# Supplementary note: a nanobody against an AsnC family regulator, edit by edit

The only tryptophan in this target lies on a helix within the site described here, close to a loop carrying a proline and three consecutive glutamates. Beside them, β-strands offer a lysine, a tyrosine and the chain's first methionine. The target was an AsnC family transcriptional regulator from Rhodobacter, possibly just one domain of it; the binder was a nanobody. All structures and outcomes below were computed, with no experiment behind them, so whether any design truly binds is unknown.

Target sequence: MRCVFVQFRCQPGKTYAVADAIYDREVVSELYSTSGDFDLMAKVYVPEEEDVGHWLNQNLFDIEGISRTLTTMTFKAF

Starting nanobody sequence: QVQLQESGGGLVQAGGSLRLSCAASGIISRFDILAWYRQTPGKQRERIAIILPNRLAYYVDSVKGRFTISRDDAKNTMYLQMNSLIPEDTAVYYCNLLDTRGFDDKEFWGRGTQVTVSS

Numbering is sequential along each chain. In the starting model, the binder's CDR1 residue Arg30 paired with target Glu26 and reached the backbone of target Tyr23. Framework Arg47 formed salt bridges with target Glu48 and Glu49. In CDR2, Tyr58 hydrogen-bonded to target Trp55, while CDR3 ran along target Ser29, Glu30, Lys43 and Tyr45. Each trial below altered the best design so far, called the reference.

## Trial 1: N54F

This edit put phenylalanine at CDR2 position 54. The N54F variant was predicted to be a weaker binder than the reference, which stayed as it was. Asn54 had hydrogen-bonded to the backbone of target Arg25 and rested against target Glu26. Phe54 could not be placed with confidence. Its side chain cannot form hydrogen bonds, which probably cost the polar contact.

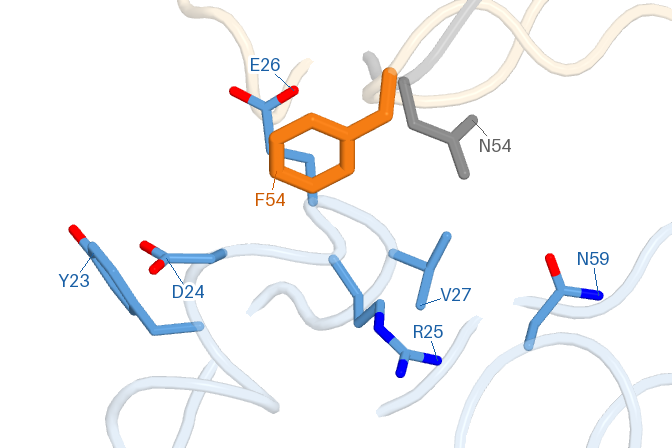
Close-up of N54F, old side chain gray and new one orange, with target residues including Arg25 and Glu26 in blue. Each close-up shows one of several predicted models, with close polar atoms joined by dashes; the description keeps to bonds found in a majority of the models.

## Trial 2: D105F

Here CDR3 residue Asp105 became phenylalanine. Against the target, D105F was predicted to perform worse than the reference, which was kept. Asp105 had formed a salt bridge with target Lys43 and both hydrogen-bonded to and packed against target Tyr45. The position of Phe105 was uncertain. An uncharged ring could not replace the pairing with Lys43, a likely part of the loss.

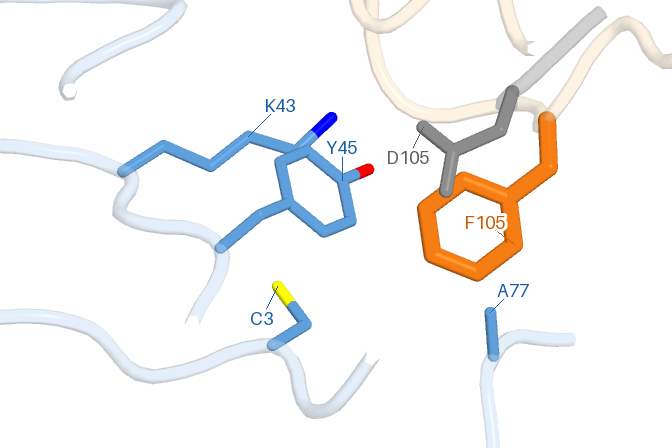
Close-up of D105F near target Lys43 and Tyr45.

## Trial 3: L52Y

This edit exchanged CDR2 Leu52 for tyrosine. Binding-wise, the L52Y variant was predicted to be greatly improved, and it became the reference. Leu52 had made only light contact with target Met1 and Trp55. Tyr52 packed against target Val27, Pro47 and Trp55, and its side chain hydrogen-bonded to the backbone of target Tyr45. Nearby, binder Ile50 gained packing on Pro47 and Tyr58 on Trp55, while Thr100 gained a hydrogen bond to target Ser29. Tyrosine probably suited this spot because it joins a broad aromatic face to a polar hydroxyl.

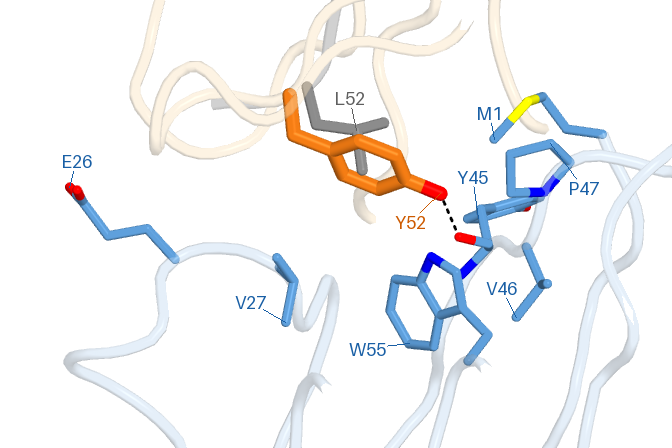
Close-up of L52Y among target Val27, Tyr45, Pro47 and Trp55.

## Trial 4: F103Y

The edit added a hydroxyl to CDR3 residue 103, turning phenylalanine into tyrosine. The predicted annotation for F103Y was affinity-neutral, and the reference was not replaced. Neither side chain held a lasting contact with the target, which fits the small effect. The one recorded change lay elsewhere: binder Arg30 no longer packed against target Glu26, though this came with no clear predicted penalty.

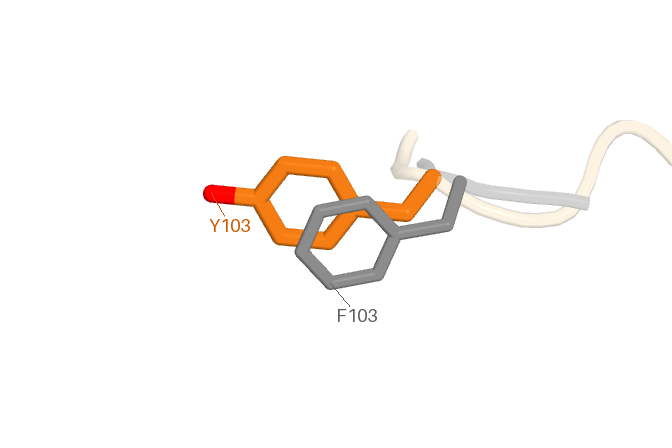
Close-up of F103Y, with no target residue near enough to be drawn.

## Trial 5: N54Y

CDR2 Asn54 was changed again, this time to tyrosine. With N54Y in the sequence, affinity was predicted to be far lower, so the reference stood. Asn54 still bonded to the backbone of target Arg25 and lay against target Glu26; the model gave no reliable placement for Tyr54. Since tyrosine does carry a polar group, its bulk may have been the difficulty, as it may also have been for phenylalanine.

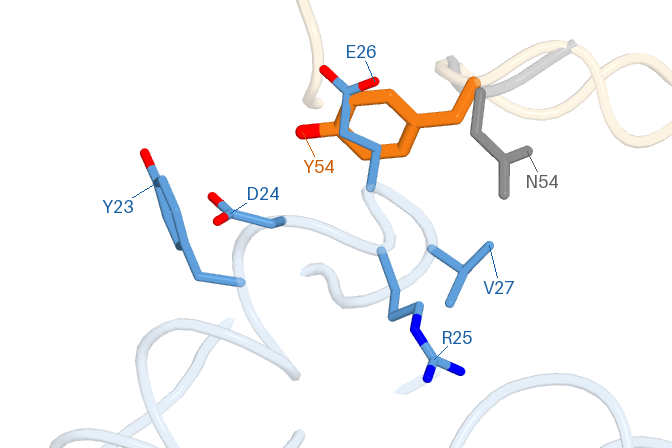
Close-up of N54Y near target Tyr23, Arg25 and Glu26.

## Trial 6: G102I and D105N

Two CDR3 edits were made together: Gly102 to isoleucine and Asp105 to asparagine. The predicted call for the pair was a large reduction in binding, and the reference was retained. The backbone of Gly102 had hydrogen-bonded to target Glu30 and Lys43, while Asp105 had paired with Lys43 and contacted Tyr45. Neither new residue was confidently positioned. Isoleucine's bulk and asparagine's lack of charge may each have contributed, but this trial cannot separate them.

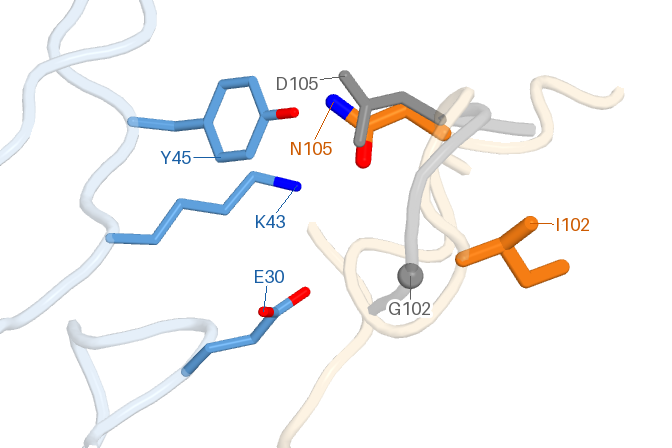
Close-up of D105N and G102I near target Glu30, Lys43 and Tyr45.

## Trial 7: Y52V

This edit replaced CDR2 Tyr52 with valine. The Y52V variant was predicted to be a far weaker binder than the reference, which went forward unchanged. Tyr52 had packed against target Val27, Pro47 and Trp55 and bonded to the backbone of Tyr45. Val52 had no dependable pose. Valine is smaller and has neither ring nor hydroxyl, so it probably could not supply those contacts.

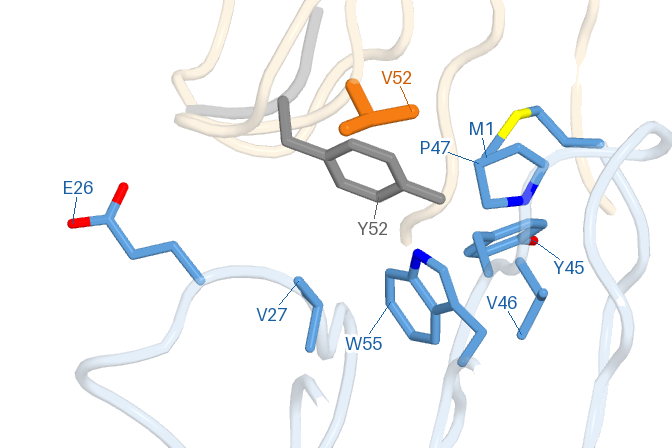
Close-up of Y52V near target Val27, Tyr45, Pro47 and Trp55.

## Trial 8: D104G

CDR3 Asp104 was reduced to glycine. Against the target, D104G was predicted to perform better than the reference and took its place. Asp104 had held no steady target contact, and Gly104 only brushed target Ala77. Binder Arg101 gained packing on target Ser29, yet neighboring Asp105 lost its salt bridge with target Lys43. These mixed changes do not clearly explain the gain.

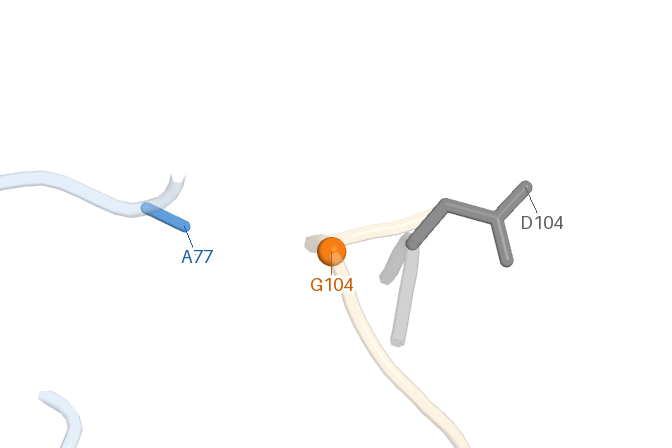
Close-up of D104G beside target Ala77.

## Trial 9: R30T

The edit changed CDR1 Arg30 to threonine. Binding-wise, the R30T variant was predicted to be impaired, leaving the reference in place. Arg30 had formed a salt bridge with target Glu26, packed against Glu26 and Tyr23, and bonded to the backbone of Tyr23. Thr30 kept no stable target contact, and binder Arg101 lost its packing on target Ser29. Threonine is short and uncharged, so it could not replace the charge pairing.

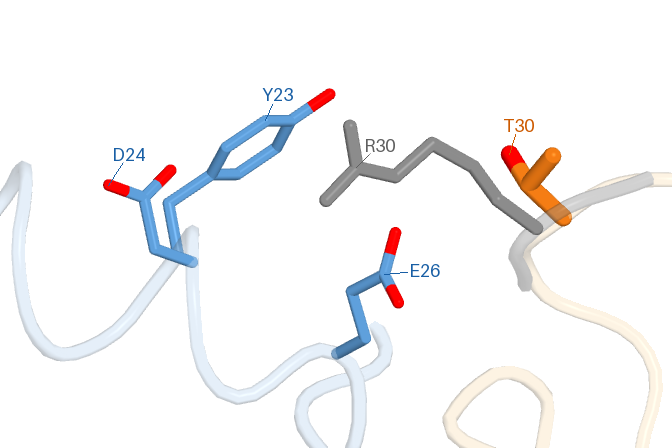
Close-up of R30T near target Tyr23 and Glu26.

## Trial 10: R30Y and D105Y

Tyrosine was placed at both CDR1 position 30 and CDR3 position 105. The predicted annotation for the pair was strongly affinity-reducing, and the reference remained. Tyr30 still packed on target Tyr23 but lost Arg30's salt bridge with Glu26. Tyr105 still packed on target Tyr45 without Asp105's hydrogen bond. The backbone of Gly104 gained a bond to Tyr45, while binder Ile33, Ile50 and Leu98 lost packing on Met1, Pro47 and Tyr45 respectively. Losing the positive charge opposite Glu26 probably hurt, though the two edits' shares are unknown.

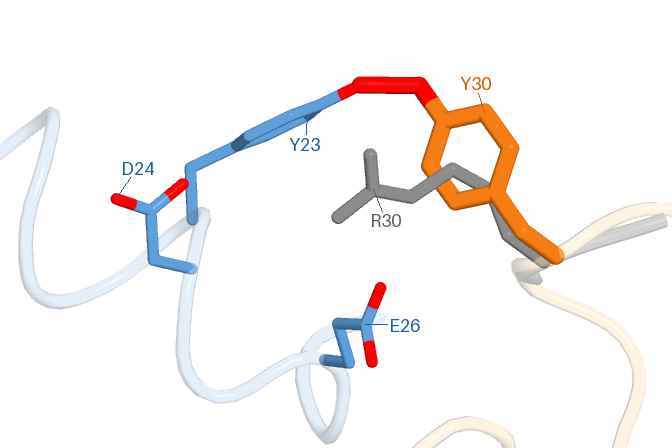
Close-up of R30Y near target Tyr23 and Glu26.

## Trial 11: G102Y

In CDR3, Gly102 became tyrosine. With G102Y present, affinity was predicted to be far lower, and the design was not adopted. The backbone of Gly102 had bonded to target Glu30 and Lys43; Tyr102 made only slight contact with Lys43. Binder Arg30, Phe31 and Arg101 also lost contacts with target Glu26, Ser29 and the Ser29 backbone. A large side chain probably disturbed the loop's close approach.

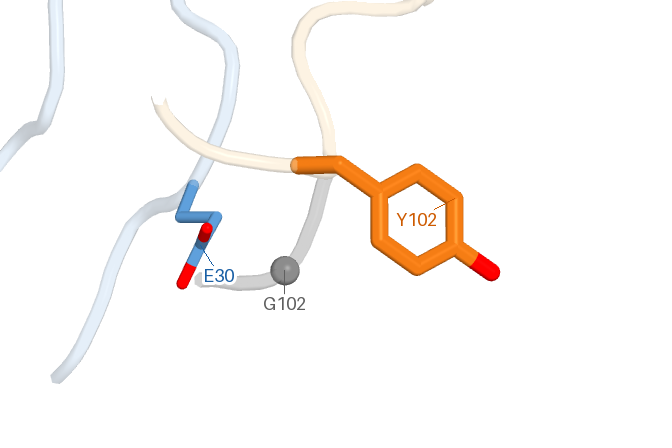
Close-up of G102Y near target Glu30.

## Trial 12: N54G

This edit left CDR2 position 54 without a side chain, as glycine. The predicted call was that N54G reduces binding, so the reference was kept. Asn54's bond to the backbone of target Arg25 gave way to a backbone-to-backbone bond between Gly54 and target Glu26. Binder Leu56 gained packing on Val27, but Arg30 lost its bond to the Tyr23 backbone and its packing on Glu26, and Tyr52 lost packing on Pro47. The missing polar side chain may explain part of the drop.

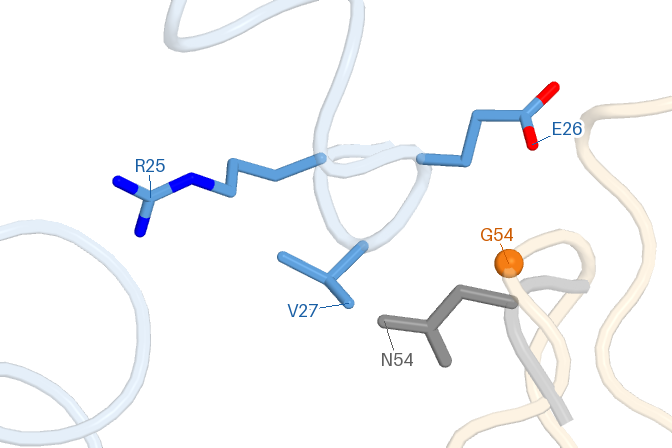
Close-up of N54G near target Arg25, Glu26 and Val27.

## Trial 13: R30G and L98V

CDR1 Arg30 was changed to glycine and CDR3 Leu98 to valine. The double variant was predicted to be a much weaker binder than the reference, which held its place. Arg30 had paired with target Glu26 and contacted Tyr23; Leu98 had packed against target Met1 and Tyr45. Neither replacement was modelled confidently. Glycine removed the charge facing Glu26, a likely contributor, but the effect of L98V alone cannot be read here.

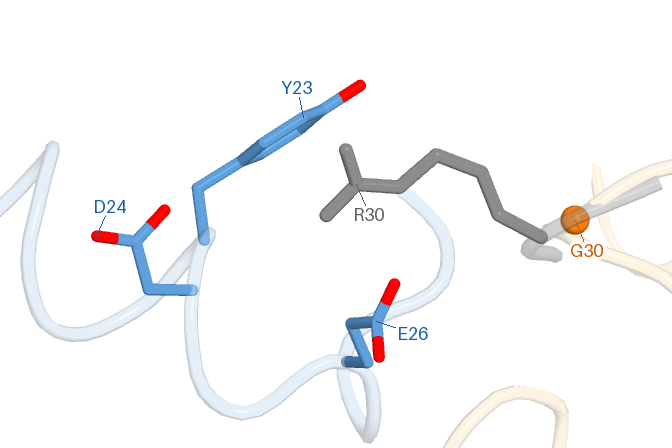
Close-up of R30G near target Tyr23 and Glu26.

## Trial 14: N54S and D105I

CDR2 Asn54 became serine, and CDR3 Asp105 became isoleucine. Against the target, this pair was predicted to perform better than the reference, and it became the new one. The backbone of Ser54 bonded to that of target Glu26, and the residue packed there, replacing Asn54's bond to the Arg25 backbone. Ile105 kept the packing on target Tyr45 but not the hydrogen bond. Binder Phe103 gained packing on target Ala77 and Phe78, while Arg30, Ile33 and Ile50 lost packing on Glu26, Met1 and Pro47. Isoleucine may have suited Tyr45's ring now that Asp105 no longer paired with Lys43, but the gain cannot be assigned to either edit.

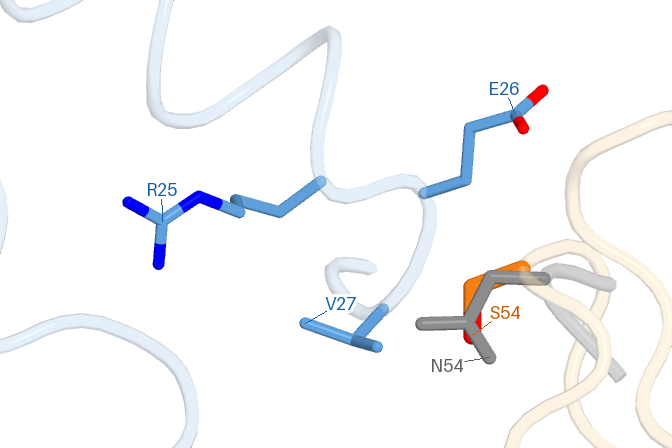
Close-up of N54S near target Arg25, Glu26 and Val27.

## Trial 15: I33W and S54K

CDR1 Ile33 was enlarged to tryptophan, and CDR2 Ser54 became lysine. Binding-wise, the pair was predicted to be severely impaired, and the reference was unchanged. Ile33 had lightly touched target Met1 and Tyr45, while Ser54 had bonded through its backbone to Glu26 and packed there. Neither new side chain settled into a trustworthy pose. Both were much larger than the originals, so crowding is plausible, with the blame undivided.

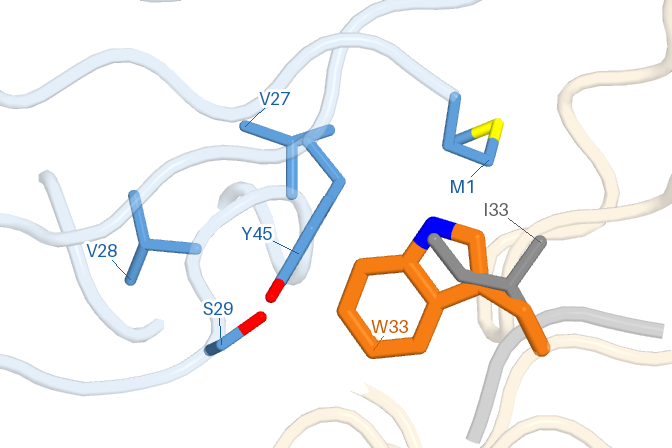
Close-up of I33W near target Met1, Ser29 and Tyr45.

## Trial 16: T100Q

This edit lengthened CDR3 residue 100 from threonine to glutamine. The predicted annotation for T100Q was strongly affinity-reducing, and the reference stayed. Thr100 had bonded to target Ser29, bonded through its backbone to Lys43, and packed on Tyr45. Gln100 kept the Tyr45 packing and met Ser29 through its backbone, but the Lys43 bond vanished. Arg30 regained packing on Glu26, whereas Arg101 lost its bond to the Ser29 backbone and Phe103 its packing on Ala77 and Phe78. The longer side chain probably fitted this close contact poorly.

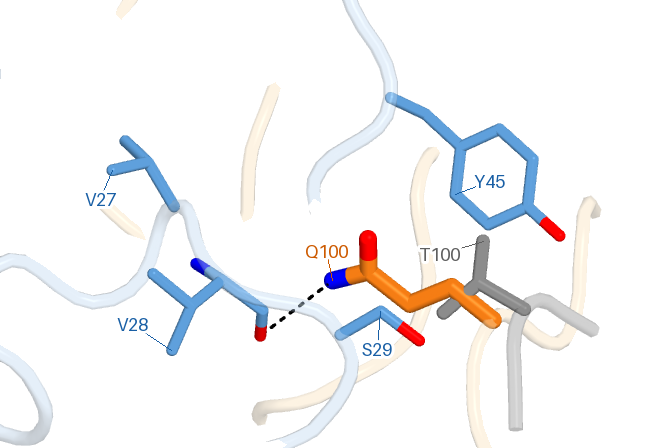
Close-up of T100Q near target Ser29 and Tyr45.

## Trial 17: R101S

CDR3 Arg101 was shortened to serine. With R101S in place, affinity was predicted to be far lower, and the edit was not carried forward. Arg101 had bonded to the backbone of target Ser29 and packed against Glu30; Ser101 held no steady contact. Phe31 also lost packing on Tyr23, and the backbones of Thr100 and Gly102 lost bonds to Lys43 and Glu30. Serine was probably too short, and lacked the positive charge that suits Glu30.

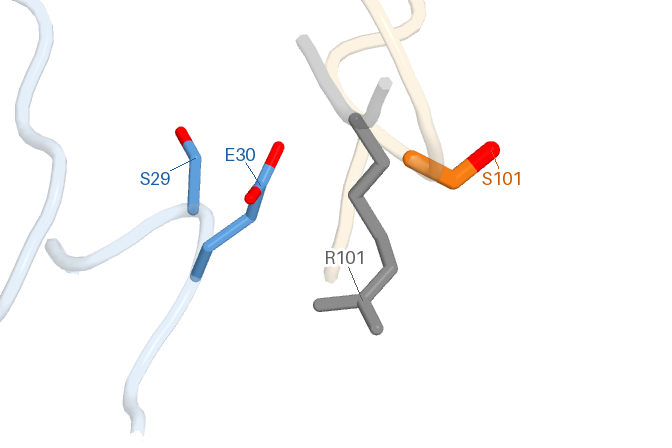
Close-up of R101S near target Ser29 and Glu30.

## The best design

The overall best was the design from trial 14, carrying L52Y, N54S, D104G and D105I. It was predicted to bind far more strongly than the starting nanobody.

Final nanobody sequence: QVQLQESGGGLVQAGGSLRLSCAASGIISRFDILAWYRQTPGKQRERIAIIYPSRLAYYVDSVKGRFTISRDDAKNTMYLQMNSLIPEDTAVYYCNLLDTRGFGIKEFWGRGTQVTVSS

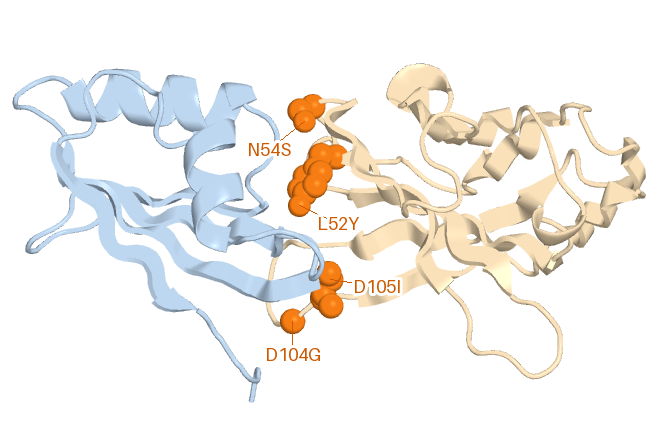
The whole final complex, target pale blue and binder pale orange, with the side chains that differ from the start as orange spheres.

## What this target wants from a binder

The predictions favored a tyrosine at binder position 52, where an aromatic ring and a hydroxyl together served target Val27, Pro47, Trp55 and the Tyr45 backbone; leucine and valine both ranked far lower. They also favored arginine at position 30, facing target Glu26: every replacement ranked worse, although only threonine was tested alone. Arg101, beside Ser29 and Glu30, likewise appeared worth keeping.

Position 54 seemed to want a small polar residue. Phenylalanine, tyrosine and glycine each ranked worse than asparagine, while serine appeared in a better design, but only together with D105I. Lysine there was tested only alongside I33W, in a much weaker design.

In CDR3, the predictions favored compact residues near the strands: threonine at 100 and glycine at 102, whose backbones met target Lys43. Glycine at 104 also helped, for reasons the contacts leave open. Position 105 depended on context: phenylalanine ranked worse while aspartate still paired with Lys43, and isoleucine appeared in a gain after that pairing had gone. Position 103 tolerated tyrosine in an early design, before Phe103 packed on Ala77 and Phe78, so that tolerance may not carry over.

What the predictions advised against was bulk at positions 54, 100 and 102, and the loss of positive charge opposite the target's glutamates. Arg47, paired with Glu48 and Glu49 throughout the starting and final models, was never varied, so its importance remains an inference.